The target was the flagellar FliJ protein from Pontibacillus.

Target sequence: MADIATFHKLLQLKETDKNVAHKIYQESIEEFEQVATTMYELLKKKEQAEEYYQHQLQQSTQVTELHMTHNYIEQLNKQITQMQSSVQEARNHMENKQEELTFAHVEMKKYEKIIDRKEHNLYSLQMENEKKQMDEISMQQFISQGNR

Starting binder sequence: MDREIERERRQADEQDAIPEILTVLNDITSLVRAPARGDAGGPSPRGKRRRLLPQLEPLLQRLRIARRRSRAR

This is the structural model for those sequences.
Amino acid sequence: MADIATFHKLLQLKETDKNVAHKIYQESIEEFEQVATTMYELLKKKEQAEEYYQHQLQQSTQVTELHMTHNYIEQLNKQITQMQSSVQEARNHMENKQEELTFAHVEMKKYEKIIDRKEHNLYSLQMENEKKQMDEISMQQFISQGNR
Amino acid sequence: MDREIERERRQADEQDAIPEILTVLNDITSLVRAPARGDAGGPSPRGKRRRLLPQLEPLLQRLRIARRRSRAR
């Protein structure tokens, strides 16, 4: 039978596991933020290029210059499509690490509940033993007074 | 007690920002290849992208600030 000290040691290990999983989850959020920021910057560049293209259409712009701006927009479209995969991968990675953190947290809470129950049972047993000792002392005093 | 409530609010703000970022990115991305030409009776896809795109910057800033505060220990 494992004692309470052994369960406190196991709890300490589970707290370490939870803290590690928490750090890894936070790192995955940082990775998502970096990928989402890159996607945002690509989207901004596309909107700027499209505005520039509309400006070129309102001027007497040579066909070669229009073609160059169009090609730049197409290259941005390809990068945005590729970045969509990176955003989804970062989301999936973050969700996986969140699940690992939840598991580690639940495991830690199981050991906390075991310890709480064992400590409560020991306290209840101690209170019951103290009551029996006080009852026995009181009975002994009553018997001694009545023997006079 | 006030510090624990404040920490829980920051974590909830981070969680809210991430789904909002994903939603806005999905909406903009679905419109990326839509033509920029004028409407044939509906809202312009480019106009919709232009309204959605600025929403990303404050969301990303919220997430970045929350990340920096978590690290500054």

All structures and binding outcomes below were predicted by computer, not measured.

## Mutant 1

Consider Ile18 to Leu, Leu53 to Met and Leu63 to Ile, at positions that packed against target Phe32 (18 and 63) and Tyr40 (53), among others. Predicted binding fell sharply. Positions 18 and 63 lost target Ile29, 63 also lost Phe32, and 53 lost Glu47. Side-chain shape probably mattered on this hydrophobic surface.

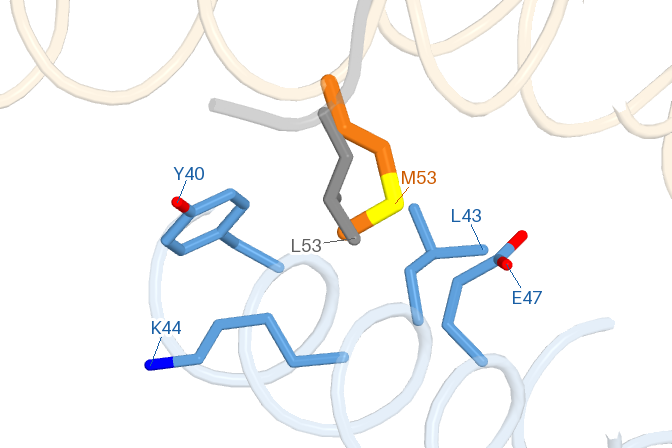
Leu53 to Met, with the old side chain gray, the new one orange, and target Tyr40, Leu43, Lys44 and Glu47 blue. Each close-up shows one of several predicted models, with close polar atoms joined by dashes; the text goes by what most predictions agree on, which may be fewer bonds.

## Mutant 2

The edits were Arg7 to Glu, Leu25 to Phe and Ser70 to Asp; only Leu25 had a steady partner, target Met39. The screen predicted little change in binding. Phe25 also reached target Ala36, Leu43 and Val87, and Asp70 hydrogen-bonded to target Gln26, without evident benefit.

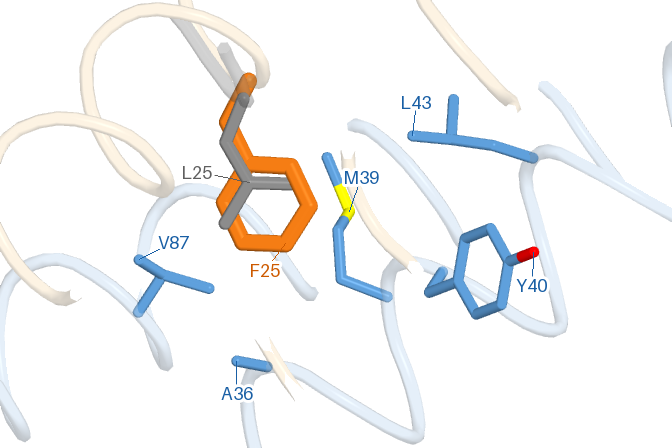
Leu25 to Phe beside target Ala36, Met39, Leu43 and Val87.

## Mutant 3

This binder bore Pro19 to Ala, Arg49 to Ile and Ser70 to Asp; only Arg49 had steady contacts, salt bridges to target Glu47 and Glu50. It was predicted to bind more tightly and became the parent sequence. Ile49 lost those bridges, but binder Arg50 picked up target Glu47, and Asp70 bonded to target Gln26. Ala19 made no steady contact, though replacing proline may have stabilized the first helix.

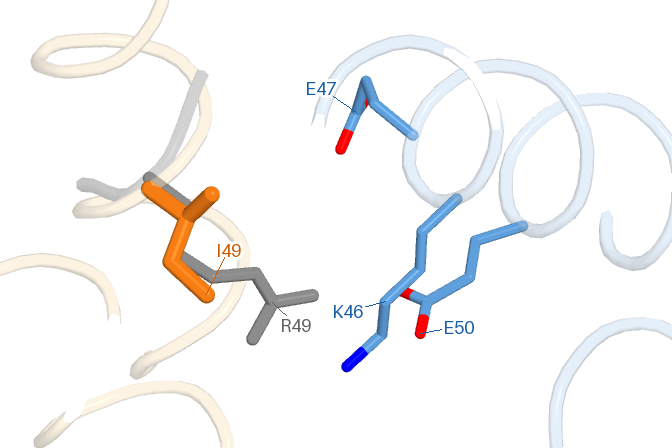
Arg49 to Ile near target Lys46, Glu47 and Glu50.

## Mutant 4

Thr29 to Ile, Arg46 to Tyr and Arg64 to His replaced a hydrogen bond to target Gln84 and salt bridges to target Glu47 and Glu50 (from 46) and Glu33 (from 64). Modelled affinity declined. Tyr46 merely packed on target Glu50, and His64 hydrogen-bonded to target Glu33. Losing positive charge beside the Glu47 and Glu50 pair was a plausible cause.

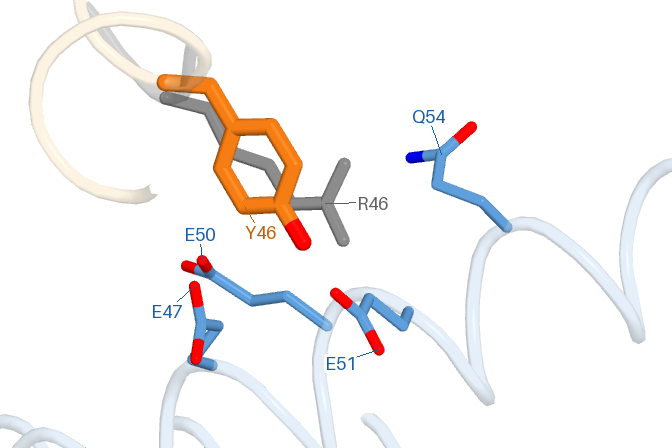
Arg46 to Tyr among target Glu47, Glu50, Glu51 and Gln54.

## Mutant 5

Consider Leu22 to Tyr, Arg46 to Tyr and Arg67 to Thr. Leu22 had packed on target Phe32 and Arg91, while the arginines paired with target Glu47, Glu50 and Glu30. Predicted binding worsened. The tyrosines found hydrogen bonds to target Gln88 and Glu51, which apparently could not replace the lost salt bridges.

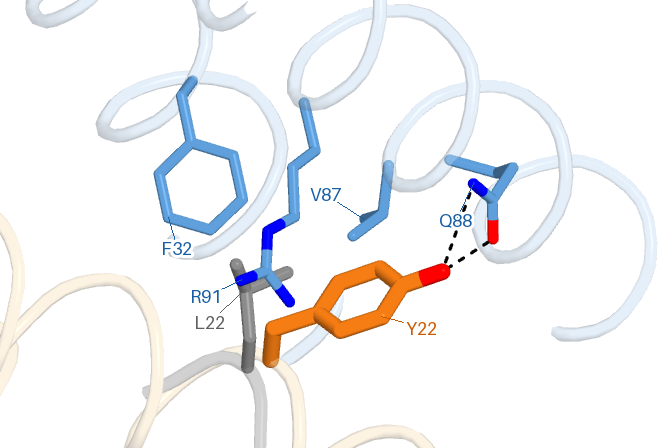
Leu22 to Tyr beside target Phe32, Val87, Gln88 and Arg91.

## Mutant 6

Ile18 to Asn, Leu22 to Val and Arg50 to Phe altered two residues resting on target Phe32 and one paired with target Glu47. The screen predicted much weaker binding. The binder shifted, with Asn18 against target Tyr25 and Val22 nearly out of contact. Polar asparagine and shorter valine probably failed to anchor the first helix.

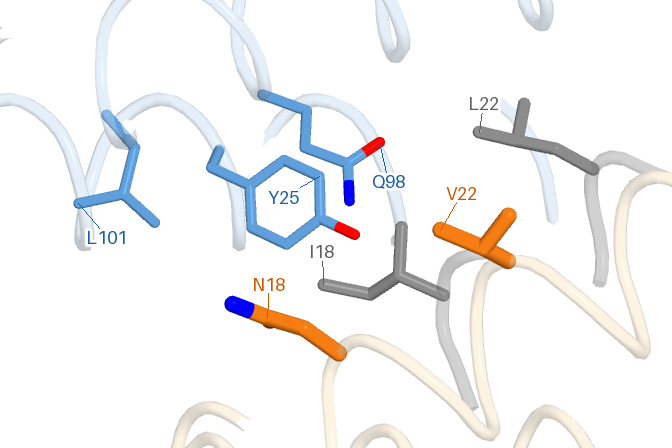
Ile18 to Asn and Leu22 to Val near target Tyr25, Gln98 and Leu101, with the old binder overlaid on the new pose.

## Mutant 7

This binder bore Arg7 to Glu, Thr29 to Met and Val32 to Gln. Arg7 had no steady partner, Thr29 bonded to target Gln84, and Val32 grazed target Leu43 and Lys46. It was predicted to bind more tightly and became the parent sequence. Met29 packed on target Ile80 and Gln84, while Glu7 and Gln32 made only glancing contacts. Methionine's longer nonpolar reach may have helped, though it was never tested alone.

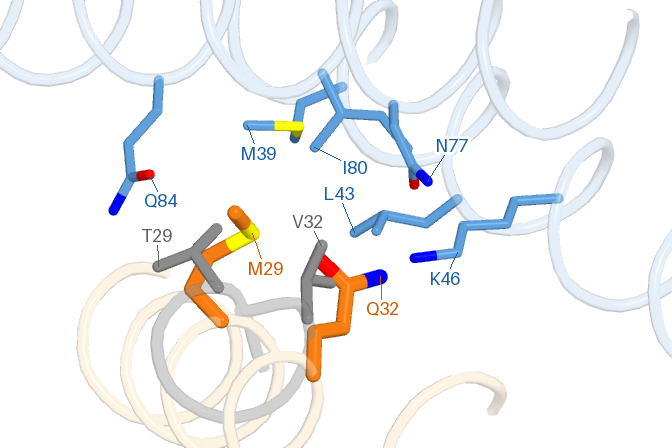
Thr29 to Met and Val32 to Gln near target Leu43, Lys46, Ile80 and Gln84.

## Mutant 8

Leu22 to Ile, Arg46 to Trp and Leu60 to Met changed residues touching target Phe32, Glu47 and Tyr40, respectively. Computed affinity declined. Ile22 and Met60 kept their partners, while Trp46 lay against target Lys46, Glu47 and Glu50. Aromatic packing seemed a poor substitute for charge pairing.

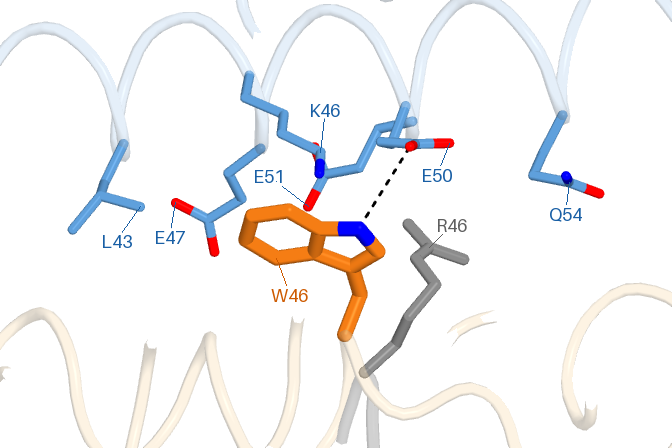
Arg46 to Trp among target Lys46, Glu47 and Glu50.

## Mutant 9

Consider Ile21 to Thr, Gln32 to Tyr and Arg46 to Met, where the old residues packed on target Phe32, brushed target Lys46 and bridged the glutamate pair, respectively. Predicted binding worsened. Tyr32 bonded to target Lys46, but Met46 formed no salt bridges and binder Ile18 slipped off target Phe32. Either loss could have contributed.

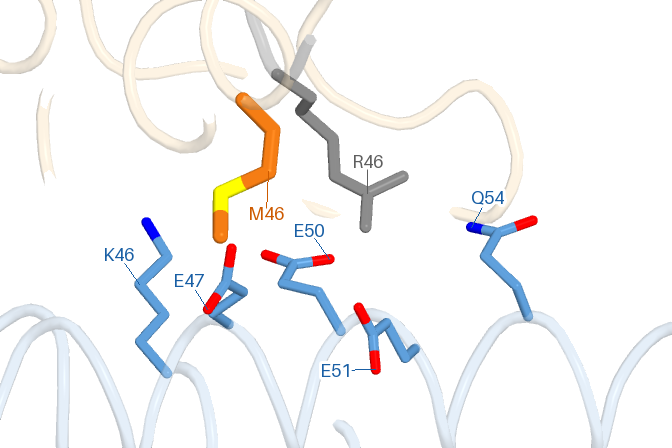
Arg46 to Met near target Glu47 and Glu50.

## Mutant 10

The edits were Leu25 to Phe, Arg64 to Ala and Arg71 to Glu. Leu25 had grazed target Met39, Leu43 and Val87, Arg64 held target Glu33 and Thr37, and Arg71 had no steady partner. The screen predicted similar binding. Phe25 packed more fully, and Glu71 sat near like-charged target Glu30. Binder Arg67 took over the bridge to target Glu33, perhaps compensating for Ala64.

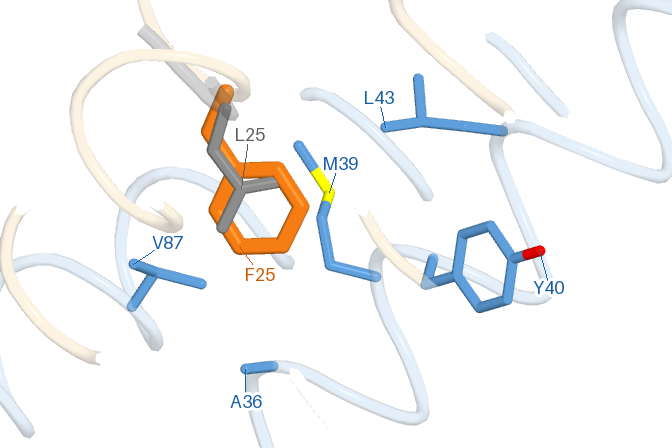
Leu25 to Phe beside target Ala36, Met39, Leu43 and Val87.

## Mutant 11

This binder bore Gln11 to Leu, Glu57 to Lys and Arg71 to Glu. Gln11 had brushed target His22, Glu57 hydrogen-bonded to target Tyr40, and Arg71 was free. It was predicted to bind about as tightly as the parent sequence. Leu11 reached target Tyr25. Lys57 still packed on target Tyr40, suggesting the hydrogen bond was dispensable.

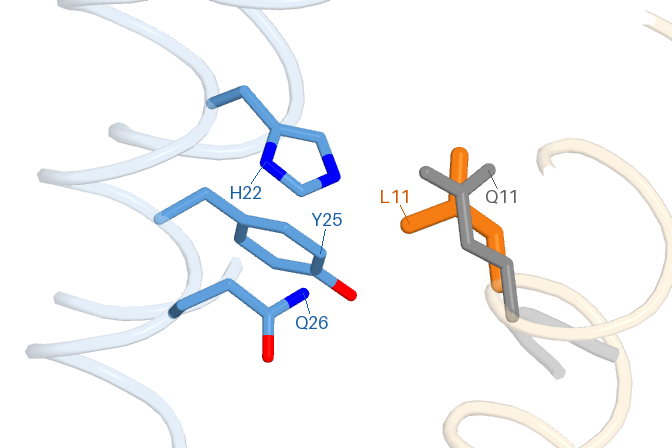
Gln11 to Leu near target His22, Tyr25 and Gln26.

## Mutant 12

Gly42 to Arg and Pro43 to Glu changed loop residues without steady contacts, while Arg64 to Ala removed the partner of target Glu33 and Thr37. Modelled affinity held steady. The loop positions stayed clear of the target, and binder Arg67 again paired with target Glu33, possibly making Arg64 redundant.

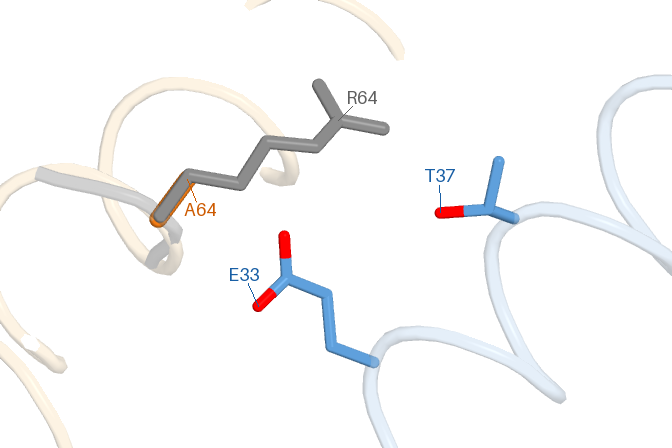
Arg64 to Ala beside target Glu33 and Thr37.

## Mutant 13

Consider Gln15 to Arg, Gln55 to Glu and Glu57 to Lys. Gln15 had skimmed target Tyr25 and Gln98, Gln55 was free, and Glu57 bonded to target Tyr40. Predicted binding barely moved. Arg15 and Glu55 stayed peripheral, and Lys57 packed on target Tyr40, which seemed to accept either charge.

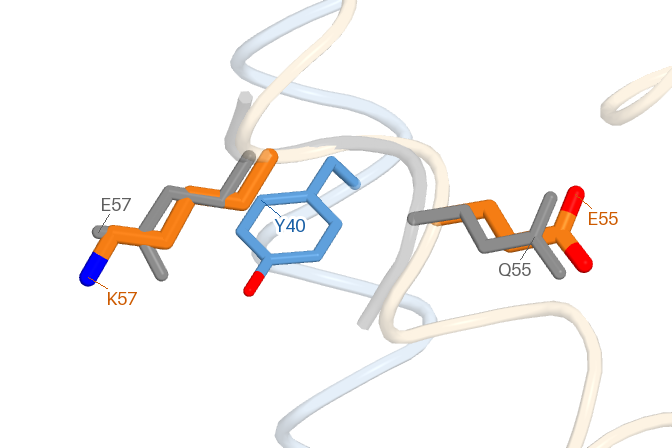
Glu57 to Lys and Gln55 to Glu, with target Tyr40.

## Mutant 14

Leu22 to Trp, Leu56 to Tyr and Glu57 to Gln changed one residue on target Phe32 and Arg91 and two on target Tyr40. The screen predicted essentially unchanged binding. Trp22 traded target Phe32 for Val87 and Gln88, Tyr56 bonded to the backbone of target Ala36, and Gln57 kept its hydrogen bond. Gains and losses may have balanced.

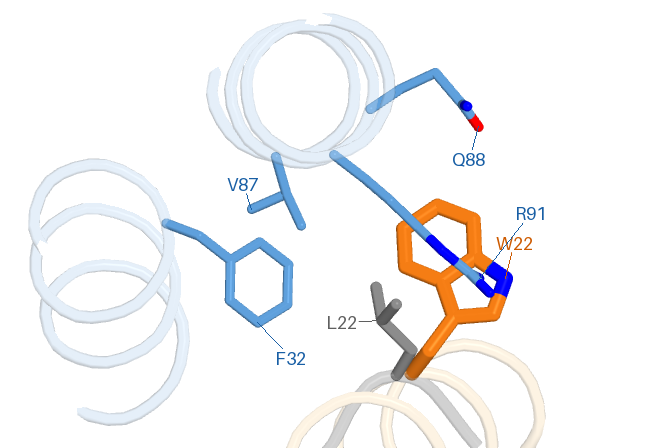
Leu22 to Trp beside target Phe32, Val87, Gln88 and Arg91.

## Mutant 15

This binder bore Gln11 to Met, Glu57 to Lys and Leu60 to Ile; Gln11 had grazed target His22, and the others touched target Tyr40. Its predicted affinity resembled that of the parent sequence. Met11 reached target Tyr25, while Ile60 kept only target Ala36. Neighbors, including Lys57, still covered target Tyr40, perhaps cushioning the loss.

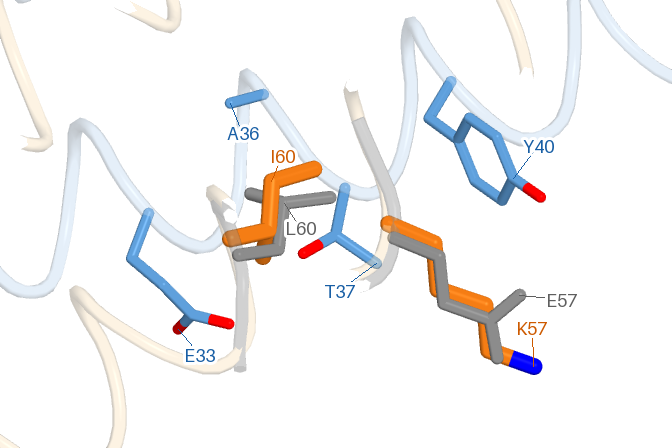
Leu60 to Ile and Glu57 to Lys near target Ala36, Thr37 and Tyr40.

## Mutant 16

Ile28 to Val, Leu56 to Tyr and Asp70 to Gly altered residues touching target Leu43, Tyr40 and, faintly, His22 and Gln26. Computed affinity held steady. Val28 kept its partner, and Tyr56 again bonded to target Ala36. Gly70 made no steady contact, suggesting Asp70 contributed little.

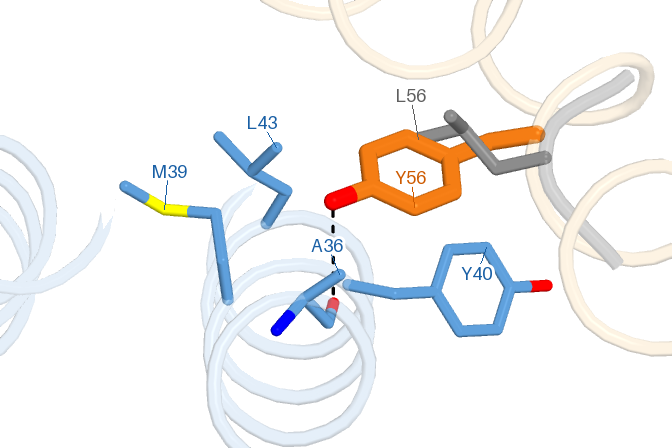
Leu56 to Tyr beside target Ala36, Tyr40 and Leu43.

## Mutant 17

Consider Glu14 to His, Arg46 to Met and Leu56 to Gly, at positions that engaged target Gln26, the glutamate pair and Tyr40, respectively. Predicted binding worsened. His14 lost the hydrogen bond, and Met46 and Gly56 hardly reached the target. Lost charge pairing was again a likely cause, though glycine may also have loosened the second helix.

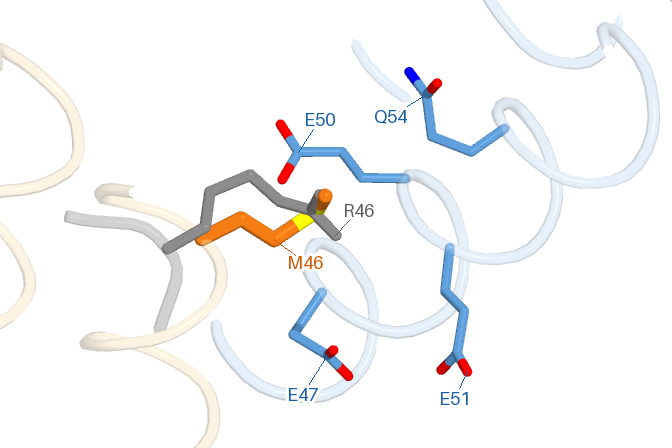
Arg46 to Met near target Glu47 and Glu50.

## What the predictions favored

Mutant 7 was the best design, with a confidently modelled interface and much stronger predicted binding than the start. It carried Arg7 to Glu, Pro19 to Ala, Thr29 to Met, Val32 to Gln, Arg49 to Ile and Ser70 to Asp.

Final binder sequence: MDREIEEERRQADEQDAIAEILTVLNDIMSLQRAPARGDAGGPSPRGKIRRLLPQLEPLLQRLRIARRRDRAR

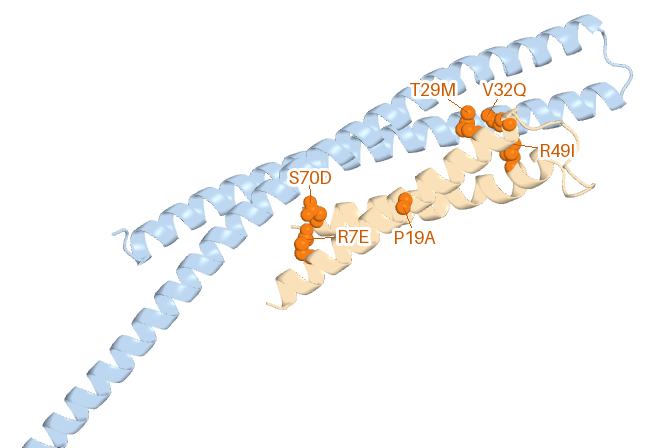
The final complex, with the target pale blue, the binder pale orange and side chains that differ from the start as orange spheres.

Because edits came in groups, preferences at single positions remained inferences. The predictions favored a nonpolar face across both binder helices: Ile18, Ile21, Leu22 and Leu63 around target Phe32; Ile28, Leu53, Leu56 and Leu60 along target Ala36, Tyr40 and Leu43; and Met29 reaching target Ile80. They also favored arginines opposite the target's glutamates, above all binder Arg46 at target Glu47 and Glu50, supported by binder Arg50, with binder Arg67 at target Glu30.

Binder positions 11, 57, 64, 70 and 71 and the tested loop sites tolerated change, while aromatic rings at 25 and 56 added contacts without predicted gain. The predictions argued most against replacing binder Arg46 with an uncharged residue or disturbing the packing around binder Ile18. Every mutant that lost Arg46 was predicted to bind more weakly, and both that changed Ile18 far more weakly.